Nanobody variants directed at the HSR domain of mouse autoimmune regulator

Target, the HSR domain of Mus musculus autoimmune regulator: MAGGDGMLRRLLRLHRTEIAVAIDSAFPLLHALADHDVVPEDKFQETLRLKEKEGCPQAFHALLSWLLTRDSGAILDFWRILFKDYNLERYSRLHSILDGFPKDVD

Starting nanobody (VHH): QLQLVESGGGLVQAGGSMRLSCAASGSIETDVMGWHRQAPGKQRELVAAILRGATLYDDSVKGRFTISRDNTKNTVYLQMNSLKVEDTAVYYCARLALFSSDGPDYWGQGTQVTVSS

Folding the sequences together gives this model.
């Protein structure tokens, strides 16, 4: 249904920056996205290079911006992978943002 | 099968408030839940969506409408304030399951909201 997959894309677009700043390490999210064919090898390597140059949040902001140009299946797979337990454990700030509970600033 | 039942609609004067509820027959914690509306002669449009705590609103309702959920009751709400005549529509609750491989997206049967001037 166009409304359903459009909803996931719009949620990603609206929260792109919040998600990106929560991603402080490429592993395991980027690797999981590559494993599931969401991120092709050239984009994987590009994201790693940008992480070294600009930092992880900026690299993931660029990756998510690219992902928003991809088909609905890729968007759905991104959300499924992001919500895997190992990603939610690794990126604890992401869990807080997605649950709507503000975290105290350290 | 998941069932979605909307309630809370009715007639309200412009400037008034109304809260819609969408009770699900099962857990919605990992689902994208949304409210759509369809005015007479118009296409169904997204009003608001929620995925856990992340929210999305159509520009026409920002600041006036609030989507929320109560996972202990498997219920999604739409609080509508400062209602306008152009908010008159049938409001539908919708669900997109992220982890269900067996079913389509689900829609409720809708609840009518009529805003009178």
């Amino acid at each position: 249904m166009a409304g359903g997959d459009g909803m996931l894309r719009r949620l990603l677009r609206l929260h792109r920056t919040e998600i990106a700043v929560a991603i402080d390490s490429a592993f395991p999210l980027l690797h999981a996205l590559a494993d599931h064919d969401v991120v092709p090898e050239d984009k994987f390597q590009e994201t790693l290079r940008l992480k070294e140059k600009e930092g992880c949040p900026q690299a993931f902001h660029a990756l998510l911006s690219w992902l928003l140009t991809r088909d609905s299946g890729a968007i759905l797979d991104f959300w499924r992978i992001l919500f895997k337990d190992y990603n939610l454990e690794r990126y604890s700030r992401l869990h807080s943002i997605l649950d709507g509970f503000p975290k105290d600033v350290d | 099968q998941l069932q979605l039942v909307e309630s809370g609609g009715g007639l309200v004067q412009a400037g008034g408030s109304m809260r819609l509820s969408c009770a699900a027959s099962g857990s919605i914690e990992t689902d994208v839940m949304g409210w759509h509306r369809q005015a007479p002669g118009k296409q169904r449009e997204l009003v608001a969506a929620i995925l856990r705590g992340a929210t999305l609103y159509d520009d026409s309702v920002k600041g006036r409408f609030t989507i929320s959920r109560d996972n202990t009751k498997n219920t999604v709400y739409l609080q509508m304030n400062s209602l306008k005549v152009e908010d008159t529509a049938v409001y539908y609750c919708a669900r997109l399951a992220l982890f269900s491989s067996d079913g389509p997206d689900y829609w409720g049967q809708g609840t009518q909201v009529t805003v009178s001037s």

The site was largely helical, with nonpolar target residues Met7, Leu8, Leu11, Trp79, Phe83 and Leu98 alongside Arg10, His15, Arg80 and Asp99. The nanobody met it mainly through CDR2 and CDR3. Both chains were numbered sequentially, without an antibody scheme. All structures and outcomes were computed rather than measured and may not reflect real binding. Each mutant was built from and compared with the best design so far, termed the reference.

(1) Introducing p.Ala54Leu into CDR2 greatly increased predicted affinity for the target. Alanine had rested against target His15 alone, whereas leucine also reached target Trp79 and Leu98. The longer nonpolar side chain probably filled a hydrophobic recess, outweighing the loss of the salt bridge between binder Arg52 and target Asp99. This mutant became the reference.

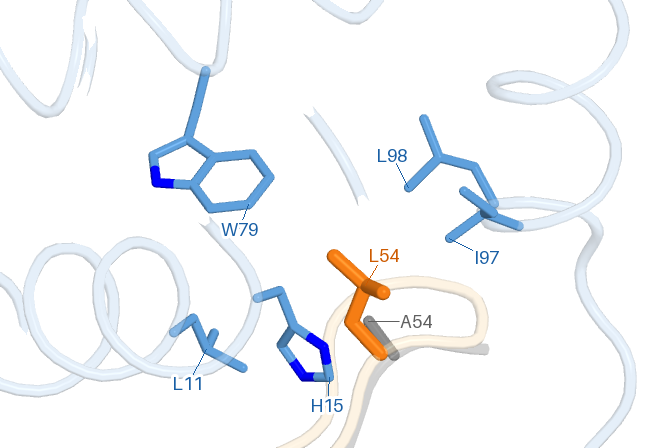
The p.Ala54Leu site, with the old side chain in gray, the new in orange, and target Leu11, His15, Trp79, Ile97 and Leu98 in blue. In every panel, a dashed line is a polar contact in that particular model; some don't hold up in repeat predictions, and the text doesn't count them.

(2) The p.Leu96Asp mutant, altered in CDR3, was expected to bind less avidly than the reference and was set aside. Leucine had packed against target Gly4 and Leu8, but aspartate found no lasting partner, presumably because a charge suited this nonpolar patch poorly. The binder shifted and lost its backbone hydrogen bond to target Arg80.

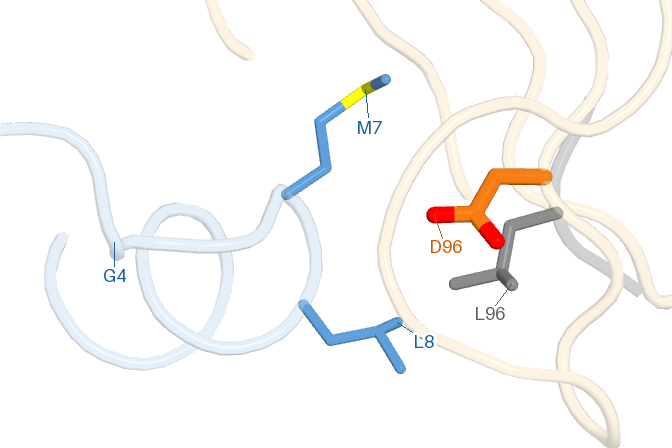
The p.Leu96Asp site with target Gly4, Met7 and Leu8.

(3) The CDR3 pair p.Ala97Arg and p.Leu98Ile, when placed in the reference, shifted predicted binding unfavorably and was not kept. Neither residue at binder position 97 engaged the target steadily. The pose moved, and Ile98 lay against target Trp79 and Phe83, lacking leucine's contact with target Leu8 and backbone hydrogen bond to Arg80. Those losses may have caused the decline.

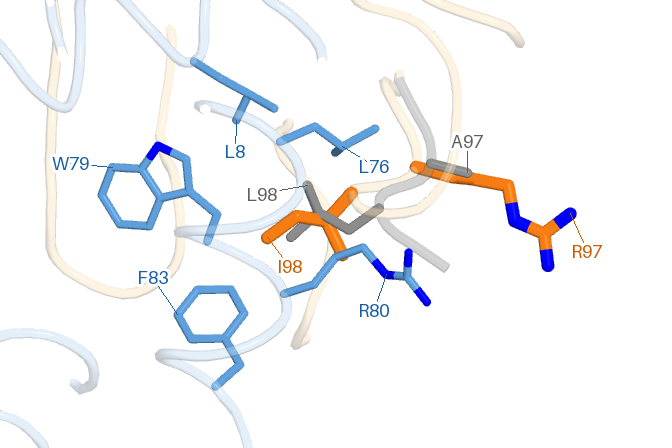
Edits p.Leu98Ile and p.Ala97Arg with target Leu8, Trp79, Arg80 and Phe83.

(4) Of the reference and the mutant carrying p.Leu54Asn, p.Thr55Val and p.Leu56Glu, the better predicted binder was by far the reference. The original CDR2 leucines had covered target Arg10, Leu11, Leu14, His15, Trp79 and Leu98. The mutant could not be placed reliably, so its contacts were unknown, but making both leucines polar plausibly removed much of the hydrophobic packing.

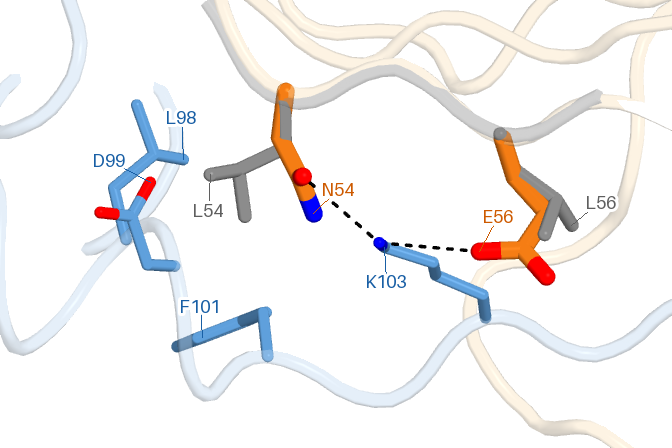
Edits p.Leu54Asn and p.Leu56Glu near target Leu98, Asp99, Phe101 and Lys103, with the reference overlaid on the mutant pose.

(5) With p.Gly53Trp, p.Leu98Gln and p.Asp105Asn, modelled binding strength was far lower than for the reference. The nanobody docked differently, setting Trp53 against target Phe83, Leu88, His95 and Leu98. In CDR3, Gln98 gave up leucine's packing on target Leu8 and Phe83, and Asn105 lost a marginal contact with target Gly4. Bulk at position 53, polarity at 98, or both may have disfavored the original arrangement.

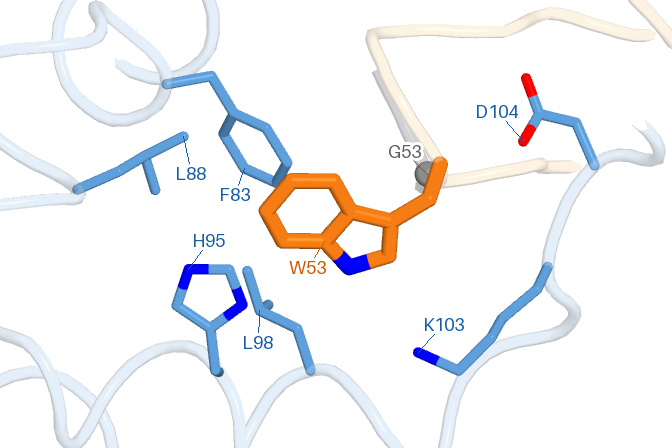
Edit p.Gly53Trp near target Phe83, Leu88, His95 and Leu98, with the reference overlaid on the mutant pose.

(6) For this binder, combining p.Leu56Val, p.Leu98Ile and p.Ser100Gly was predicted to help binding. Val56 preserved the contacts with target Arg10, Leu11 and Leu14. Ile98, unlike in mutant 3, kept target Leu8 and the hydrogen bond to target Arg80, which it also packed against and Gly100 grazed. Binder Arg52 regained its salt bridge, and the backbone of binder Tyr57 bonded to target Arg10. These additions may have explained the gain, although no edit was isolated. All three were carried forward in the new reference.

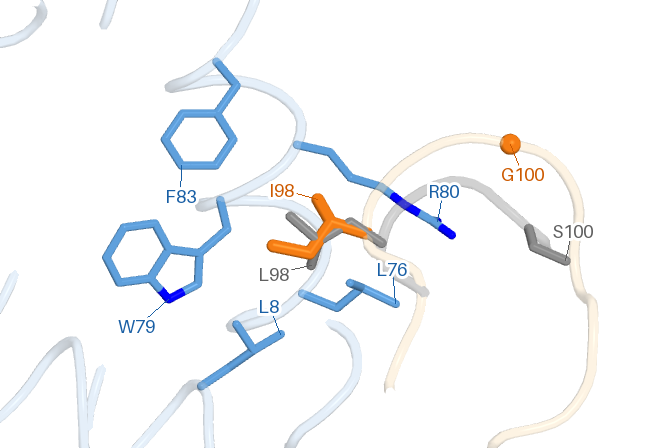
Edits p.Leu98Ile and p.Ser100Gly with target Leu8, Trp79, Arg80 and Phe83.

(7) Introducing p.Leu54Val, p.Ile98Leu and p.Gly100Ser sharply decreased predicted affinity, and no dependable pose emerged. The two CDR3 edits restored residues already accommodated in mutant 1. Suspicion therefore fell on Val54, which, being shorter and branched near the backbone, might not have spanned target His15, Trp79 and Leu98 as leucine had.

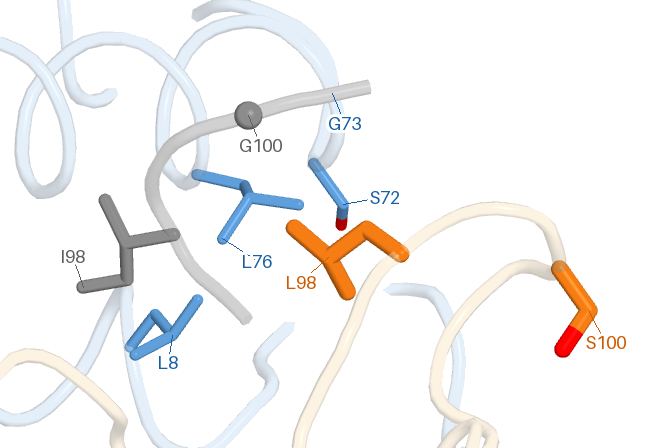
Edits p.Ile98Leu and p.Gly100Ser near target Leu8, Ser72, Gly73 and Leu76, with the reference overlaid on the mutant pose.

(8) The p.Asp58Glu mutant was expected to bind about as well as the reference, which was retained. The CDR2 aspartate had only brushed target Arg10, while the longer glutamate formed a salt bridge with it. However, binder Tyr57 lost its hydrogen bond to that arginine and binder Ile98 left target Leu8, so gains and losses apparently cancelled.

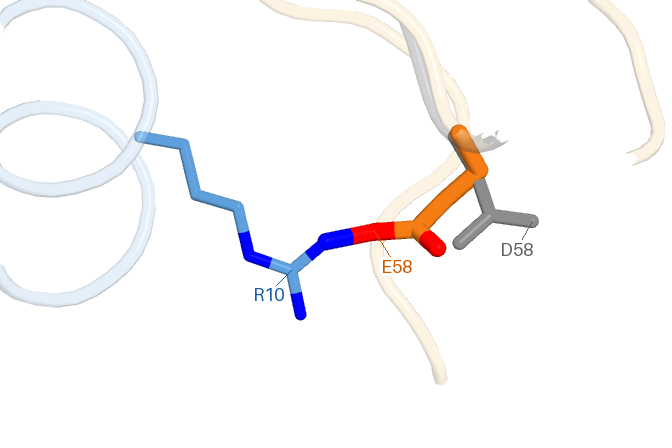
The p.Asp58Glu site with target Arg10.

(9) Placed together in the reference, p.Ala49Val, p.Gly53Leu and p.Ile98Tyr shifted computed binding very unfavorably. In the different pose that resulted, Val49 scarcely reached target Met7, against which alanine had packed, and Leu53 lacked glycine's backbone hydrogen bond to target Leu98. Tyr98 engaged target Asp77 and Arg80 but left Leu8 and Phe83. One or more of these larger side chains probably did not fit the original interface.

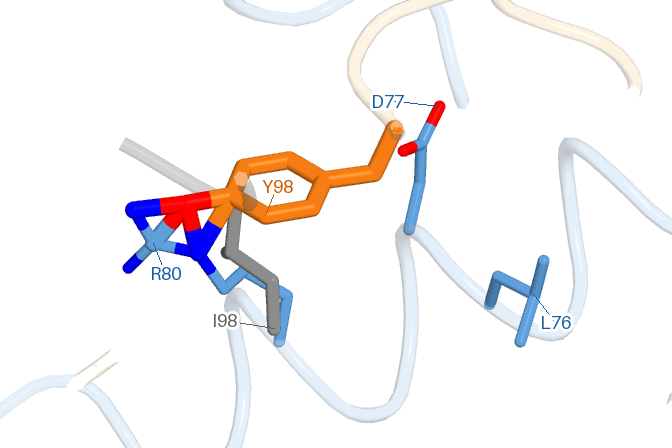
Edit p.Ile98Tyr near target Leu76, Asp77 and Arg80, with the reference overlaid on the mutant pose.

(10) Between the reference and the mutant with p.Val56Leu and p.Gly100Trp, the prediction strongly favored the reference. Leu56 lacked valine's contact with target Leu14, and Trp100 only skimmed target Arg80, as glycine had. Contacts elsewhere were both gained and lost, leaving the size of the drop unexplained. Because earlier references had carried Leu56, tryptophan was the likelier cause.

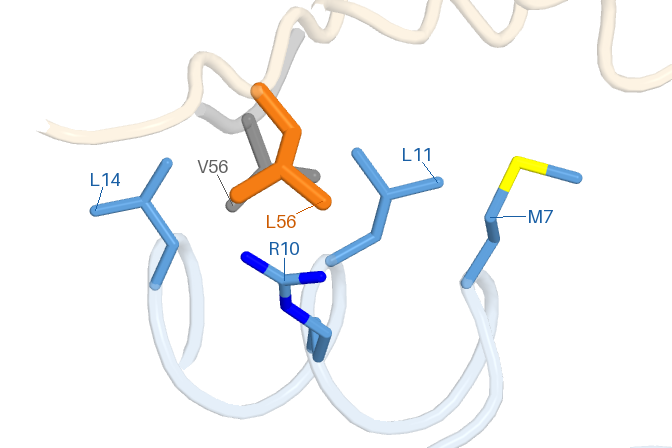
The p.Val56Leu site with target Met7, Arg10, Leu11 and Leu14.

(11) For the CDR2 combination p.Gly53Thr, p.Leu54His and p.Thr55Trp, predicted binding strength fell far below that of the reference. This stretch had made backbone hydrogen bonds to target Leu98 and His15 on either side of binder Leu54. The mutant's placement was uncertain, but a more polar residue flanked by bulkier neighbors could have disrupted both packing and bonding.

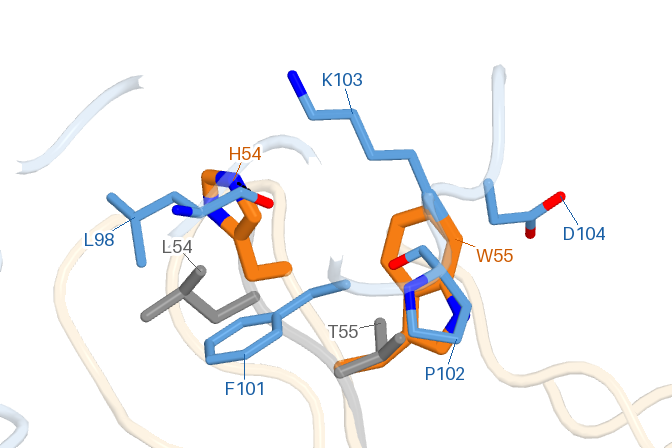
Edits p.Leu54His and p.Thr55Trp near target Leu98, Phe101, Pro102 and Lys103, with the reference overlaid on the mutant pose.

(12) Together, p.Val32Leu, p.Val56Asp and p.Gly100Ser were predicted to hinder binding severely. The pose shifted, and Leu32 in CDR1 kept target Leu8 but lost Met7. Asp56 formed a salt bridge with target Arg10 while losing Leu14, and Ser100 hydrogen-bonded to the target's N-terminal residues. The new polar contacts seemingly could not compensate for the lost nonpolar packing.

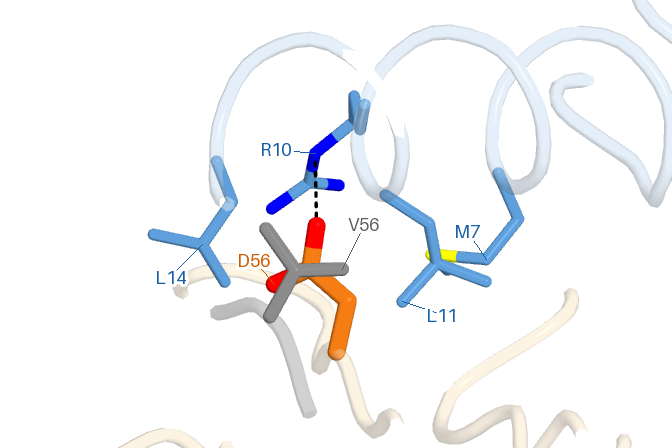
The p.Val56Asp site with target Met7, Arg10, Leu11 and Leu14.

(13) Introducing p.Ala49Tyr and p.Thr55Ile into CDR2 greatly decreased computed affinity and left the pose unresolved. Ala49 had sat against target Met7, where a tyrosine ring may have lacked room. The backbone of Thr55 had bonded to target His15, and an effect of isoleucine there could not be excluded.

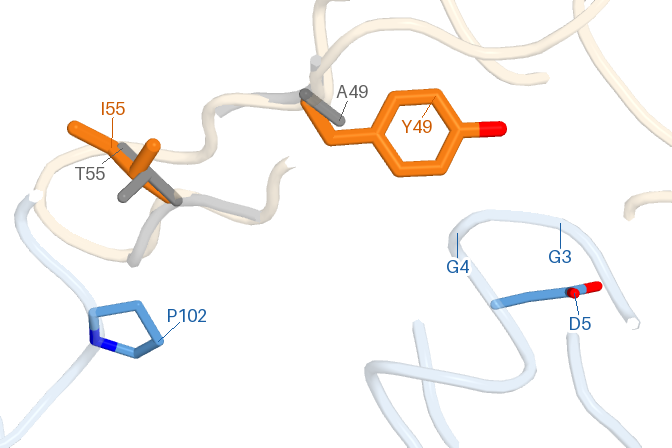
Edits p.Ala49Tyr and p.Thr55Ile near target Gly3, Gly4, Asp5 and Pro102, with the reference overlaid on the mutant pose.

(14) The mutant bearing p.Glu29Ser, p.Leu54Gly and p.Gly100Ser was expected to bind much less avidly than the reference. No trustworthy pose was obtained. Binder Glu29, in CDR1, had made no stable contact and Gly100 only a marginal one, so the likeliest cause was removal of the leucine side chain from target His15, Trp79 and Leu98.

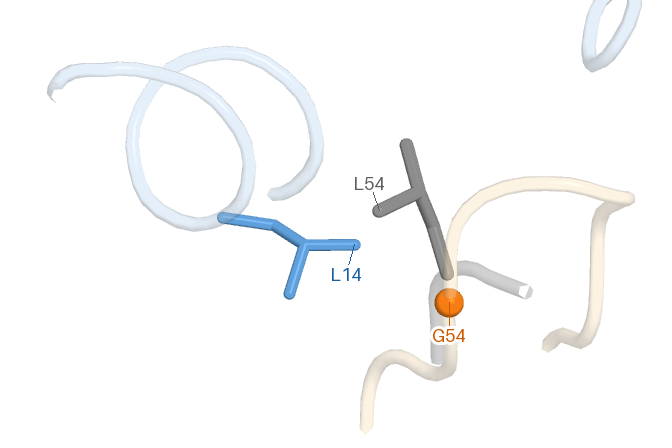
Edit p.Leu54Gly near target Leu14, with the reference overlaid on the mutant pose.

(15) The pair p.Ala97Arg and p.Ile98Leu, when placed in the reference, shifted predicted binding favorably, and both edits were kept. Binder position 97 exchanged a glancing contact with target Leu76 for one with Arg80. The restored leucine maintained packing on target Leu8 and Phe83 and the backbone hydrogen bond to Arg80. Binder Ala94 gained target Met7, while binder Leu51 lost target Leu11. These small changes did not clearly explain the improvement. Arg97 had also appeared in mutant 3, so its effect may have depended on its neighbors.

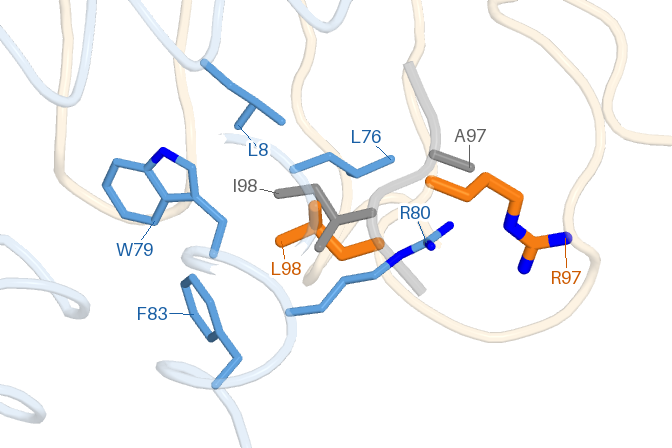
Edits p.Ile98Leu and p.Ala97Arg with target Leu8, Leu76, Arg80 and Phe83.

Mutant 15 was the best design overall, with a confidently modelled interface and far better predicted binding than the start. Its net edits were p.Ala54Leu, p.Leu56Val, p.Ala97Arg and p.Ser100Gly.

Final nanobody: QLQLVESGGGLVQAGGSMRLSCAASGSIETDVMGWHRQAPGKQRELVAAILRGLTVYDDSVKGRFTISRDNTKNTVYLQMNSLKVEDTAVYYCARLRLFGSDGPDYWGQGTQVTVSS

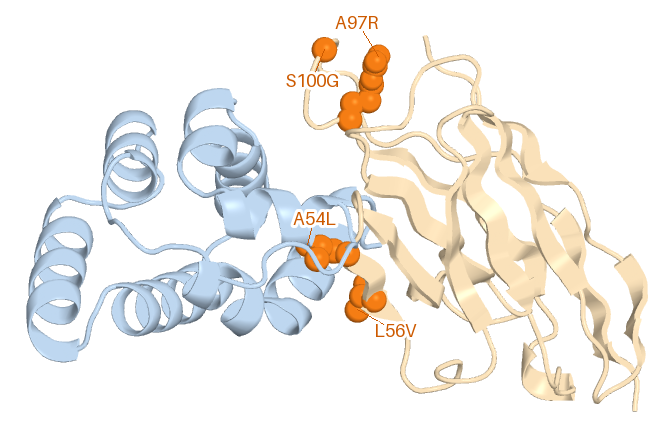
The whole final complex, with the target in pale blue, the binder in pale orange and side chains differing from the start as orange spheres.

The predictions favored closely fitted aliphatic side chains over the target's nonpolar surface. Single edits supported binder Leu54, against target His15, Trp79 and Leu98, and binder Leu96, against target Gly4 and Leu8. Combined edits suggested valine at binder position 56, leucine or isoleucine at 98, and small residues at 49, 53 and 100. Backbone hydrogen bonds to target Arg10, His15, Arg80 and Leu98, and the salt bridge from binder Arg52 to target Asp99, accompanied this packing. The predictions disfavored designs that shortened binder Leu54, placed polar side chains at 54, 56, 96 or 98, or added bulk at 49, 53, 55 or 100, though most such edits were tested only in combination. An added salt bridge to target Arg10 brought no predicted advantage when existing contacts were lost with it.